# Mutations in an antibody Fv against a DUF192 domain-containing protein

The starting antibody covers an arginine-rich helix of the DUF192 domain-containing protein, along with neighboring loops and strands. All structures and binding outcomes here are computational estimates, and none has been measured.

Target sequence: MRRSWQDGERVLRTPNGPVPLRVAASYRARTRGLLGSDGITGALLLTPASSIHTVRMRFAIDVAYLDRRLRVLAVRTMPPGRVGRPRLRARHVLEAEAGAMAGWGVVRGAVLAVD

Starting Fv: VH: EVQLVESGGGLVQPGGSLRLSCAASGFTLNNTLMNWVRQAPGKGLEWVGEIESNEYTTTTHYAESVKGRFTISRDDSKNSLYLQMNSLKTEDTAVYYCARPNPPPPSVLLGHGGESPWGQGTTVTVSS VL: DIVMTQTPLSLSVTPGQPASISCKSSQSLGKKNEVTFFNWVLQKPGQSPQRLIYEVSNRSSGVPDRFSGSGSGTDFTLKISRVEAEDVGVYYCMQGEKTSTFGQGTKLEIK

A model of the two together, with the target as the first chain:
Amino acid sequence: MRRSWQDGERVLRTPNGPVPLRVAASYRARTRGLLGSDGITGALLLTPASSIHTVRMRFAIDVAYLDRRLRVLAVRTMPPGRVGRPRLRARHVLEAEAGAMAGWGVVRGAVLAVD
Amino acid sequence: EVQLVESGGGLVQPGGSLRLSCAASGFTLNNTLMNWVRQAPGKGLEWVGEIESNEYTTTTHYAESVKGRFTISRDDSKNSLYLQMNSLKTEDTAVYYCARPNPPPPSVLLGHGGESPWGQGTTVTVSS
Amino acid sequence: DIVMTQTPLSLSVTPGQPASISCKSSQSLGKKNEVTFFNWVLQKPGQSPQRLIYEVSNRSSGVPDRFSGSGSGTDFTLKISRVEAEDVGVYYCMQGEKTSTFGQGTKLEIK
Repeated sequence: MRRSWQDGERVLRTPNGPVPLRVAASYRARTRGLLGSDGITGALLLTPASSIHTVRMRFAIDVAYLDRRLRVLAVRTMPPGRVGRPRLRARHVLEAEAGAMAGWGVVRGAVLAVD
Repeated sequence: EVQLVESGGGLVQPGGSLRLSCAASGFTLNNTLMNWVRQAPGKGLEWVGEIESNEYTTTTHYAESVKGRFTISRDDSKNSLYLQMNSLKTEDTAVYYCARPNPPPPSVLLGHGGESPWGQGTTVTVSS
Repeated sequence: DIVMTQTPLSLSVTPGQPASISCKSSQSLGKKNEVTFFNWVLQKPGQSPQRLIYEVSNRSSGVPDRFSGSGSGTDFTLKISRVEAEDVGVYYCMQGEKTSTFGQGTKLEIK
């Protein structure tokens, strides 16, 4: 059974503990992303998603590309005004404050969960 | 070439039902926000509703004037969008268009994001 | 529901002259620097509608650069720098912030 994703607040389970999570699943939420914000506490999950851009963002972020089992395929730090390369295996994109993902143990190969 | 083609319009009596179809070509409906829009004779455009569907979820919204009577659905195997209209009223008489008025989200690579296809319309007449 | 009010409802323009259409929403659309789901749509005589502008200011593919969109909050504007005969039709603003609504339309004619 595939998980049904809806916009809302959830908890991200990372190797180094729980993190507050906001899910952006709707067209409008995914299109908006973090635009209009000056920062982020916790993480934002875009789903479905296979790429990301930071055009018109006001701060740098950490980006994790996740497969359908929430395994981390890649992690990048992206300054504003960039376009990330799409990844065919990616089903979700996770965003956080630049530098935060390392502290959570969110690295290539890690498996995450969402409550 | 990106296209939408509506079909299924016709004459129906008040209280009747009709199902409209919208076939998409040149792009897939997955991860797009699709709309039904109608135009009564001599009047402006009126939004009817929307459907967004992806591998995880399907979400619909409707104008208050049609809520509970109209249902939007899609069939990915046929790359087609549908509008089921029940309990039809004379004020539902219009040309019905399907459209993609907004680009796909930038987080999903679909191509053709700068294009905004509208179908040619199909006419529904609700009359005694 | 968000009500979209267009002015003027009818506009008669000499070819080569500019035109401007205003659209006001009953509620503020979008937040500062957010994507604002606001479109301009043209329906030429006898044709299906076509999108001209999306997200306030982005031209759709094939739309000439004499069309420009701007605005924020409750006030949005479509400008045509030099009207041509092919620009005749009815112009609608459309918001899509939660559900969608159209303005009443502005009929553009050539003098």

The prefixes H: and L: mark the antibody's heavy and light chains, and residues without a prefix belong to the target. Numbering is sequential along each chain. Each candidate is built on, and compared with, the best design so far.

## H:L33V/H:P105I/L:S100G

H:Leu33 in CDR-H1 rests against Tyr27, H:Pro105 in CDR-H3 meets Tyr27 and Arg30, and L:Ser100 in CDR-L3 grazes Arg28. Predicted affinity is essentially unchanged, so the starting design stays. Valine and isoleucine preserve the packing, suggesting that other nonpolar shapes fit here, although H:Pro106 loses contact with Thr31 and His53.

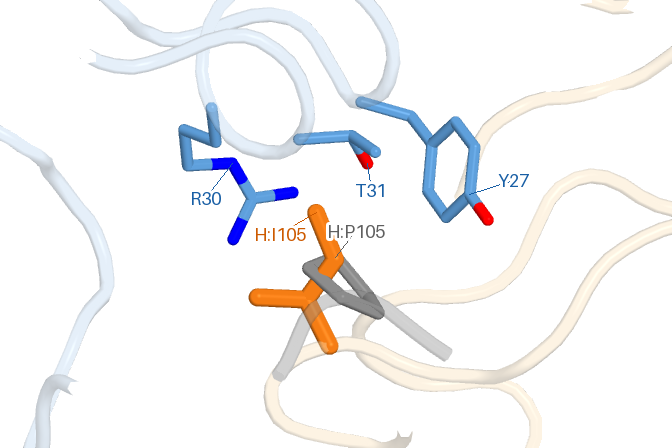
H:P105I beside Tyr27, Arg30 and Thr31, with the old side chain gray, the new one orange and target residues blue. Dashes in these pictures mark polar contacts in a single prediction; a bond that most other predictions lack is treated as absent in the text.

## H:N54L/L:T99R

H:Asn54 in CDR-H2 lies against Pro48, while L:Thr99 in CDR-L3 just reaches Arg28. The pair is predicted to diminish binding greatly and is dropped. Leucine leaves Pro48, and the salt bridge from H:Glu52 to Arg30 disappears. Placing a new arginine near Arg28 may add an electrostatic cost.

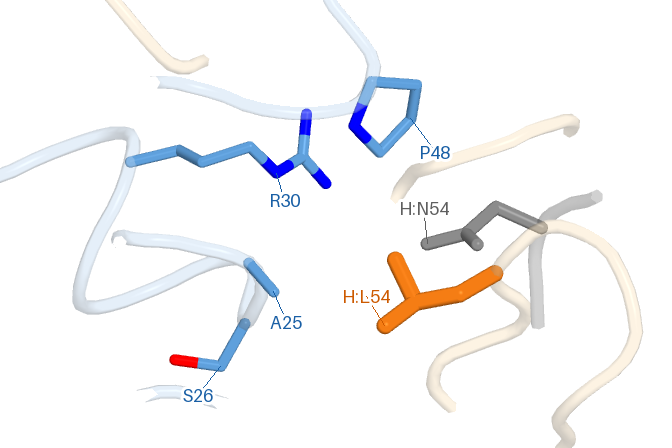
H:N54L with Ala25, Ser26, Arg30 and Pro48.

## L:F37L/L:K98R/L:S100K

L:Phe37 in CDR-L1 covers Tyr27, Arg28, Thr31 and Arg32. The L:Lys98 backbone hydrogen-bonds to Arg28, which L:Ser100 brushes. This candidate is computed to be highly unfavorable and is discarded. No reliable pose emerges, so the cause is uncertain, but losing the aromatic ring and adding positive charge beside a basic helix are both plausible.

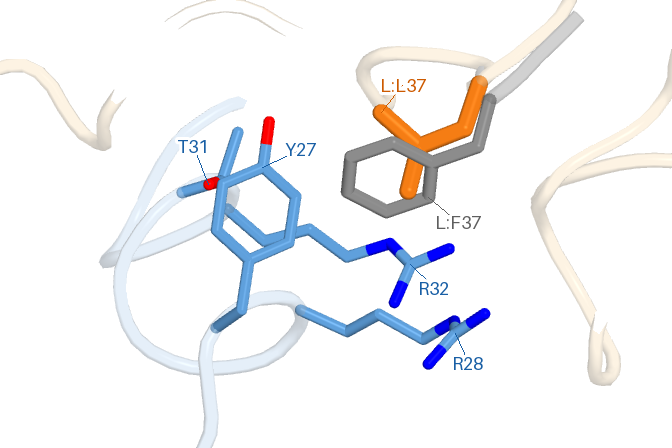
L:F37L with Tyr27, Arg28, Thr31 and Arg32.

## H:N102G/H:P104S

In CDR-H3, H:Asn102 packs against Tyr27 and H:Pro104 skims it. The mutations are predicted to be harmless but bring no clear gain and are not kept. Both new residues touch Tyr27 only lightly. H:Ser107 loses its backbone bonds to Ser50 and Ser51, perhaps offset by new bonds from H:Tyr56 to Thr47 and from L:Val35 to Leu35.

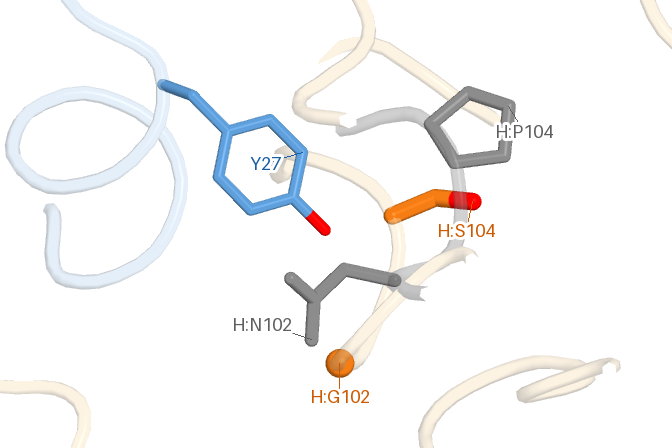
H:N102G/H:P104S beside Tyr27.

## H:P106T/L:S100A

H:Pro106 in CDR-H3 sits against Thr31 and His53, and L:Ser100 is marginal to Arg28. Predicted affinity decreases, leaving the starting design in place. Threonine instead meets Ala49 and bonds to Ser51 through its backbone, while alanine makes no lasting contact. H:Ser107 loses its backbone pairing, so a shifted loop may contribute.

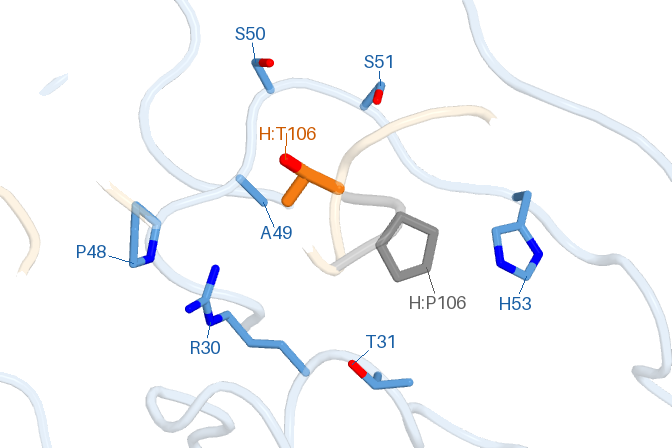
H:P106T with Thr31, Ala49, Ser50, Ser51 and His53.

## H:E55D/L:V35Q/L:K98Y

H:Glu55 in CDR-H2 forms a salt bridge with Arg91, L:Val35 in CDR-L1 touches Thr31, and the L:Lys98 backbone bonds to Arg28. The combination is predicted to be very harmful and is rejected. Glutamine engages Arg32 and Leu35, but aspartate, perhaps too short, loses Arg91. Backbone bonds from L:Glu97 and position L:98 to Arg28 also vanish, and these losses probably outweigh the gains.

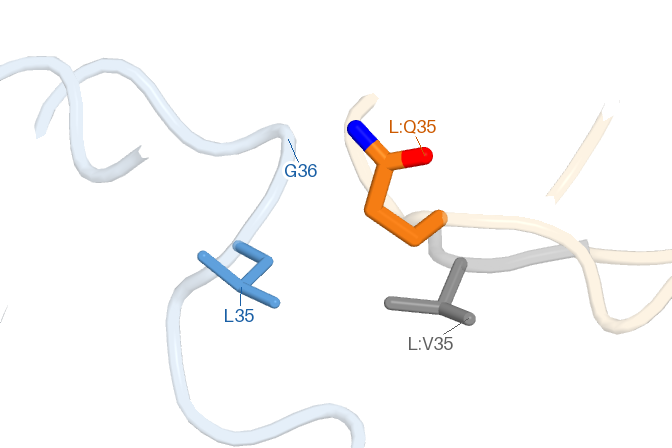
L:V35Q near Leu35 and Gly36, with the old binder superimposed on the new pose.

## H:Y56F/H:N102S/H:P105A

H:Tyr56 in CDR-H2 nestles among Arg2, Trp5, Pro48 and His92. H:Asn102 and H:Pro105 both contact Tyr27, and the proline also reaches Arg30. The set is computed to be unfavorable and is not adopted. Serine keeps Tyr27, but phenylalanine loses Arg2, alanine loses Arg30, and H:Asn31 no longer bonds to Arg30. Thinner packing from smaller side chains may be responsible.

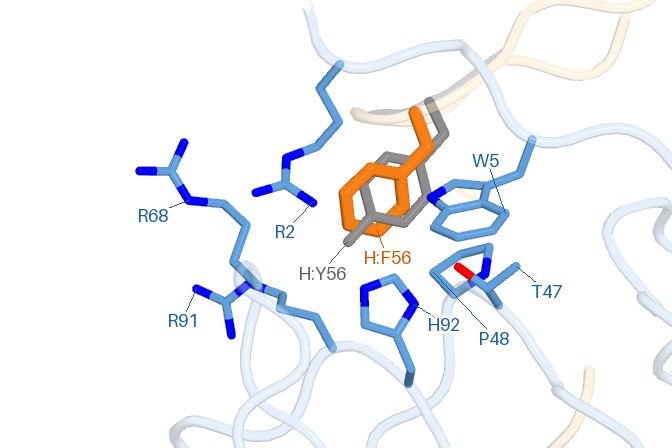
H:Y56F with Arg2, Trp5, Thr47, Pro48 and His92.

## H:T57V/L:E34M/L:F37H

H:Thr57 in CDR-H2 brushes Ser4 and Trp5. In CDR-L1, L:Glu34 pairs with the charge of Arg32 and L:Phe37 lies across the helix. Predicted affinity decreases sharply, and the candidate is set aside. The antibody cannot be placed with confidence, possibly because a complementary charge and the broad nonpolar ring are removed together.

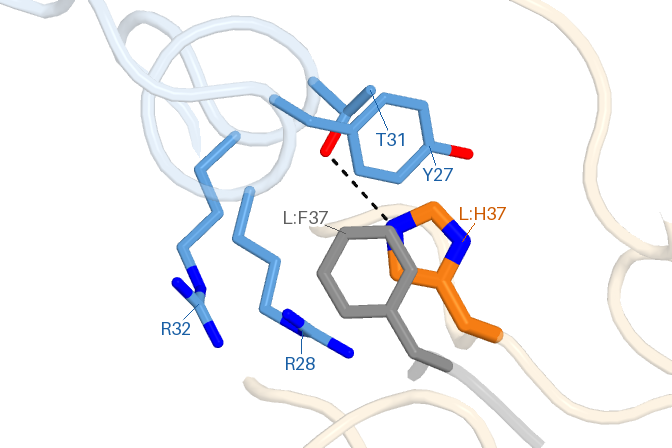
L:F37H with Tyr27, Arg28, Thr31 and Arg32.

## H:S107V/L:G96S/L:E97D

H:Ser107 in CDR-H3 contacts Ala49 and pairs, backbone to backbone, with Ser50 and Ser51. In CDR-L3, the L:Gly96 and L:Glu97 backbones bond to Arg28, and the glutamate forms a salt bridge with Arg32. These mutations are predicted to boost binding, giving a new best design so far. The existing contacts persist, and valine adds packing against Arg30. Its branched nonpolar side chain may suit the arginine's aliphatic stem, though its effect is not isolated.

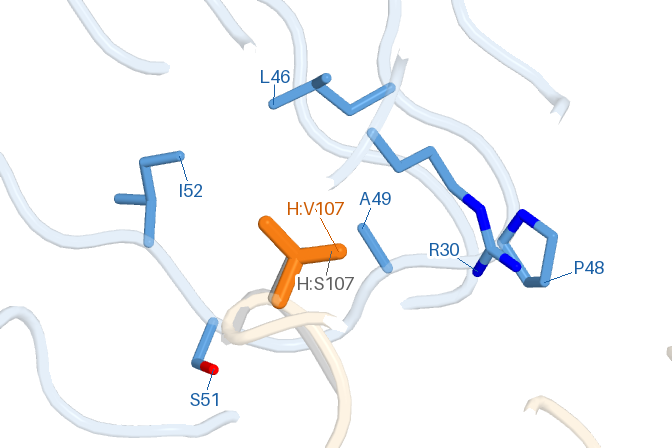
H:S107V with Arg30, Leu46, Ala49 and Ser51.

## H:E52F/H:P106S/L:K32R

H:Glu52 in CDR-H2 lies against Ser26 and Tyr27 and hydrogen-bonds to the Tyr27 backbone. H:Pro106 meets Thr31 and His53, while L:Lys32 in CDR-L1 grazes Gly36 and Arg58. The candidate is computed to be strongly unfavorable and is dropped. Its pose is unresolved, but a bulky phenyl ring unable to accept the glutamate's hydrogen bond is one likely liability.

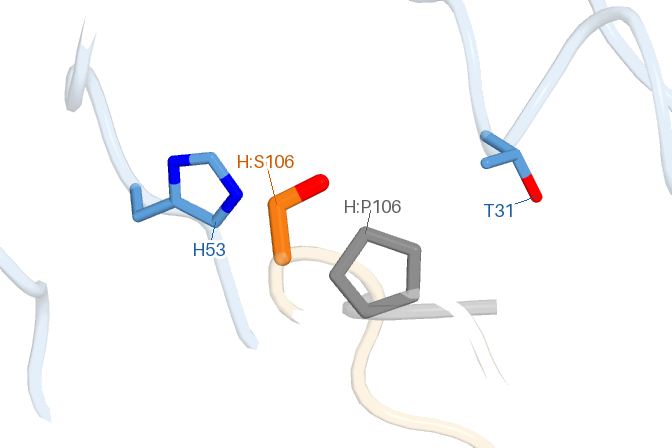
H:P106S near Thr31 and His53, with the variant superimposed on the earlier design's pose.

## H:E52D/L:D97E

This pair shortens H:Glu52, beside Ser26 and Tyr27, and restores glutamate at L:Asp97, which engages Arg28 and Arg32. Predicted affinity increases, and both mutations are carried forward. Each position keeps its contacts, while H:Asn54 gains a hydrogen bond to the Ala25 backbone. The shorter acid may let CDR-H2 settle closer, although the reversion could also contribute.

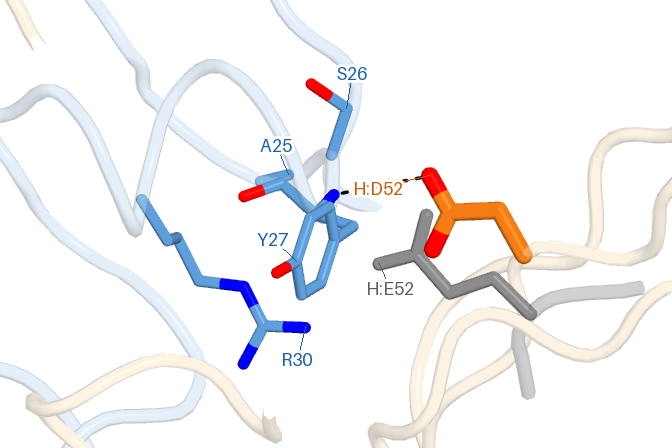
H:E52D with Ala25, Ser26, Tyr27 and Arg30.

## H:V107S/H:V108Q/L:K98D

H:Val107 packs against Arg30 and Ala49, H:Val108 loosely borders Arg30 and the Pro48–Ser51 loop, and the L:Lys98 backbone bonds to Arg28. The mutations are predicted to diminish binding and are not retained. Glutamine gains hydrogen bonds to Pro48 and Ser51, and aspartate keeps the Arg28 bond, but serine gives up Arg30. The new polar contacts may not repay the removal of both nonpolar valines.

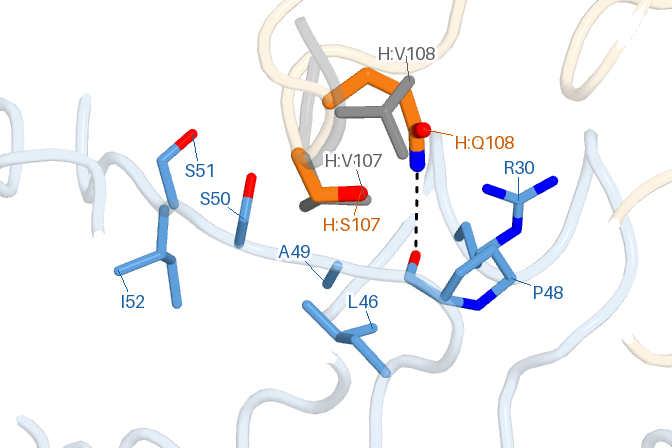
H:V107S/H:V108Q with Arg30, Leu46 and Pro48 through Ile52.

## H:P106R/H:V108Q

H:Pro106 rests on Thr31 and His53, and H:Val108 skims Arg30 and the Pro48–Ser51 loop. This pair is predicted to be harmful, so the best design so far stands. Arginine retains the proline's packing but sits near Arg56, where like charges probably repel. Glutamine makes only glancing contacts, and H:Val107 loses its backbone bond to Ser50.

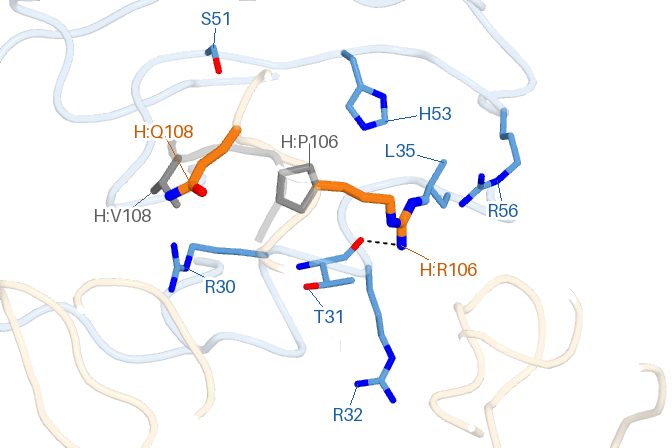
H:P106R/H:V108Q with Thr31, Ser51, His53 and Arg56.

## H:N54G/H:Y56W/H:P103Y

H:Asn54 bonds to Ala25 and touches Pro48, while H:Tyr56 contacts Arg3, Trp5, Pro48 and His92. In CDR-H3, the H:Pro103 backbone bonds to Tyr27. A large decrease in predicted affinity rules out this candidate. The new tyrosine packs against Tyr27, but glycine makes no stable contact and tryptophan keeps only Arg3. Disengagement of CDR-H2 is a likely cause.

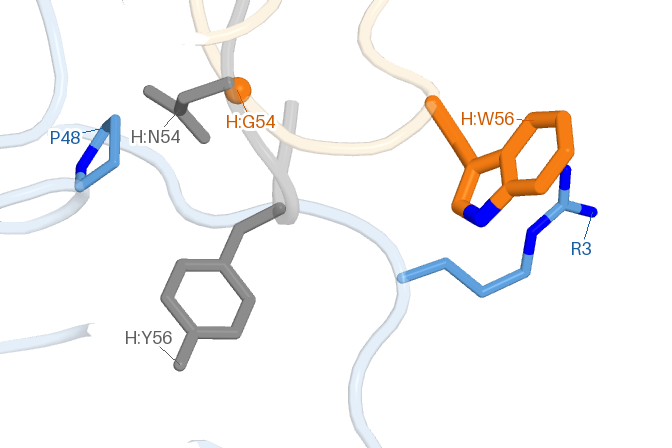
H:N54G/H:Y56W near Arg3 and Pro48, with the old binder superimposed on the new pose.

## H:P103A/H:P106R/L:K98D

The backbones of H:Pro103 and L:Lys98 bond to Tyr27 and Arg28, respectively, and H:Pro106 lies against Thr31 and His53. The combination is predicted to be helpful and is kept. Alanine and aspartate make only faint contact. H:Arg106, however, forms a salt bridge with Glu95, bonds to the Arg30 and His53 backbones, and packs against Thr31, Leu35 and Met57.

Both H:P106R and L:K98D also occur in candidates computed to be unfavorable, so context appears to matter. Removing H:Pro103 may free the loop to direct arginine toward Glu95, and retaining H:Val108 may also help.

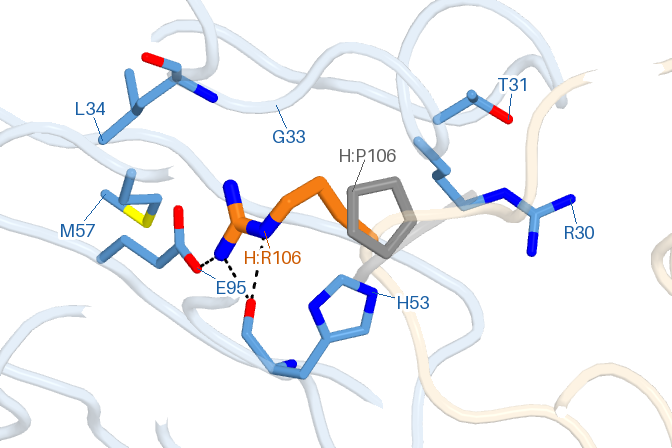
H:P106R with Arg30, Thr31, His53, Met57 and Glu95, with the old binder superimposed on the new pose.

## The resulting design

The overall best design carries H:E52D/H:P103A/H:P106R/H:S107V/L:G96S/L:K98D. Its predicted affinity is far above that of the start, and its interface is modelled with confidence.

Final Fv: VH: EVQLVESGGGLVQPGGSLRLSCAASGFTLNNTLMNWVRQAPGKGLEWVGEIDSNEYTTTTHYAESVKGRFTISRDDSKNSLYLQMNSLKTEDTAVYYCARPNAPPRVVLLGHGGESPWGQGTTVTVSS VL: DIVMTQTPLSLSVTPGQPASISCKSSQSLGKKNEVTFFNWVLQKPGQSPQRLIYEVSNRSSGVPDRFSGSGSGTDFTLKISRVEAEDVGVYYCMQSEDTSTFGQGTKLEIK

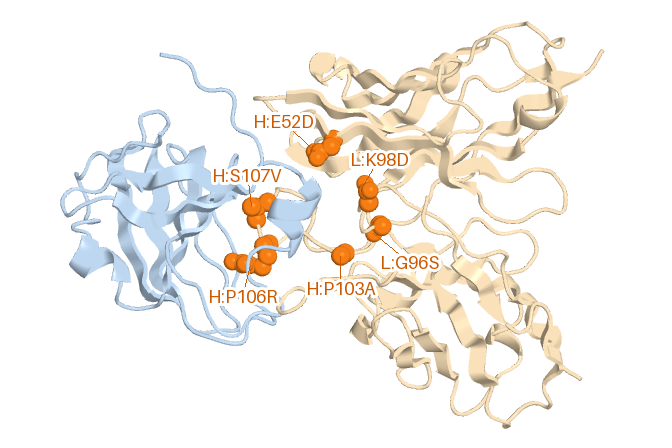
The whole final complex, with the target pale blue, the binder pale orange and side chains that differ from the start as orange spheres.

## What the predictions favor

Around the target's basic helix, the predictions favor acids and nonpolar packing. H:Glu50 pairs with Arg28, L:Glu34 and L:Glu97 pair with Arg32, and the short H:Asp52 bonds to the Tyr27 backbone. The aromatic L:Phe37 covers the helix, H:Leu33 and H:Pro105 flank Tyr27, and the CDR-L3 backbone holds Arg28. Beside the helix, H:Asn54 and H:Tyr56 anchor CDR-H2 around Pro48. In CDR-H3, the favored arrangement combines a small H:Ala103, nonpolar valines at H:107 and H:108, backbone pairing with Ser51, and an H:Arg106 that reaches Glu95.

The predictions argue against replacing L:Phe37, putting bulky nonpolar residues at H:52 or H:54, changing H:Tyr56, introducing glutamine at H:108, or leaving added positive charge beside Arg28 or Arg56. Because every candidate combines mutations, each of these single-position preferences remains an inference.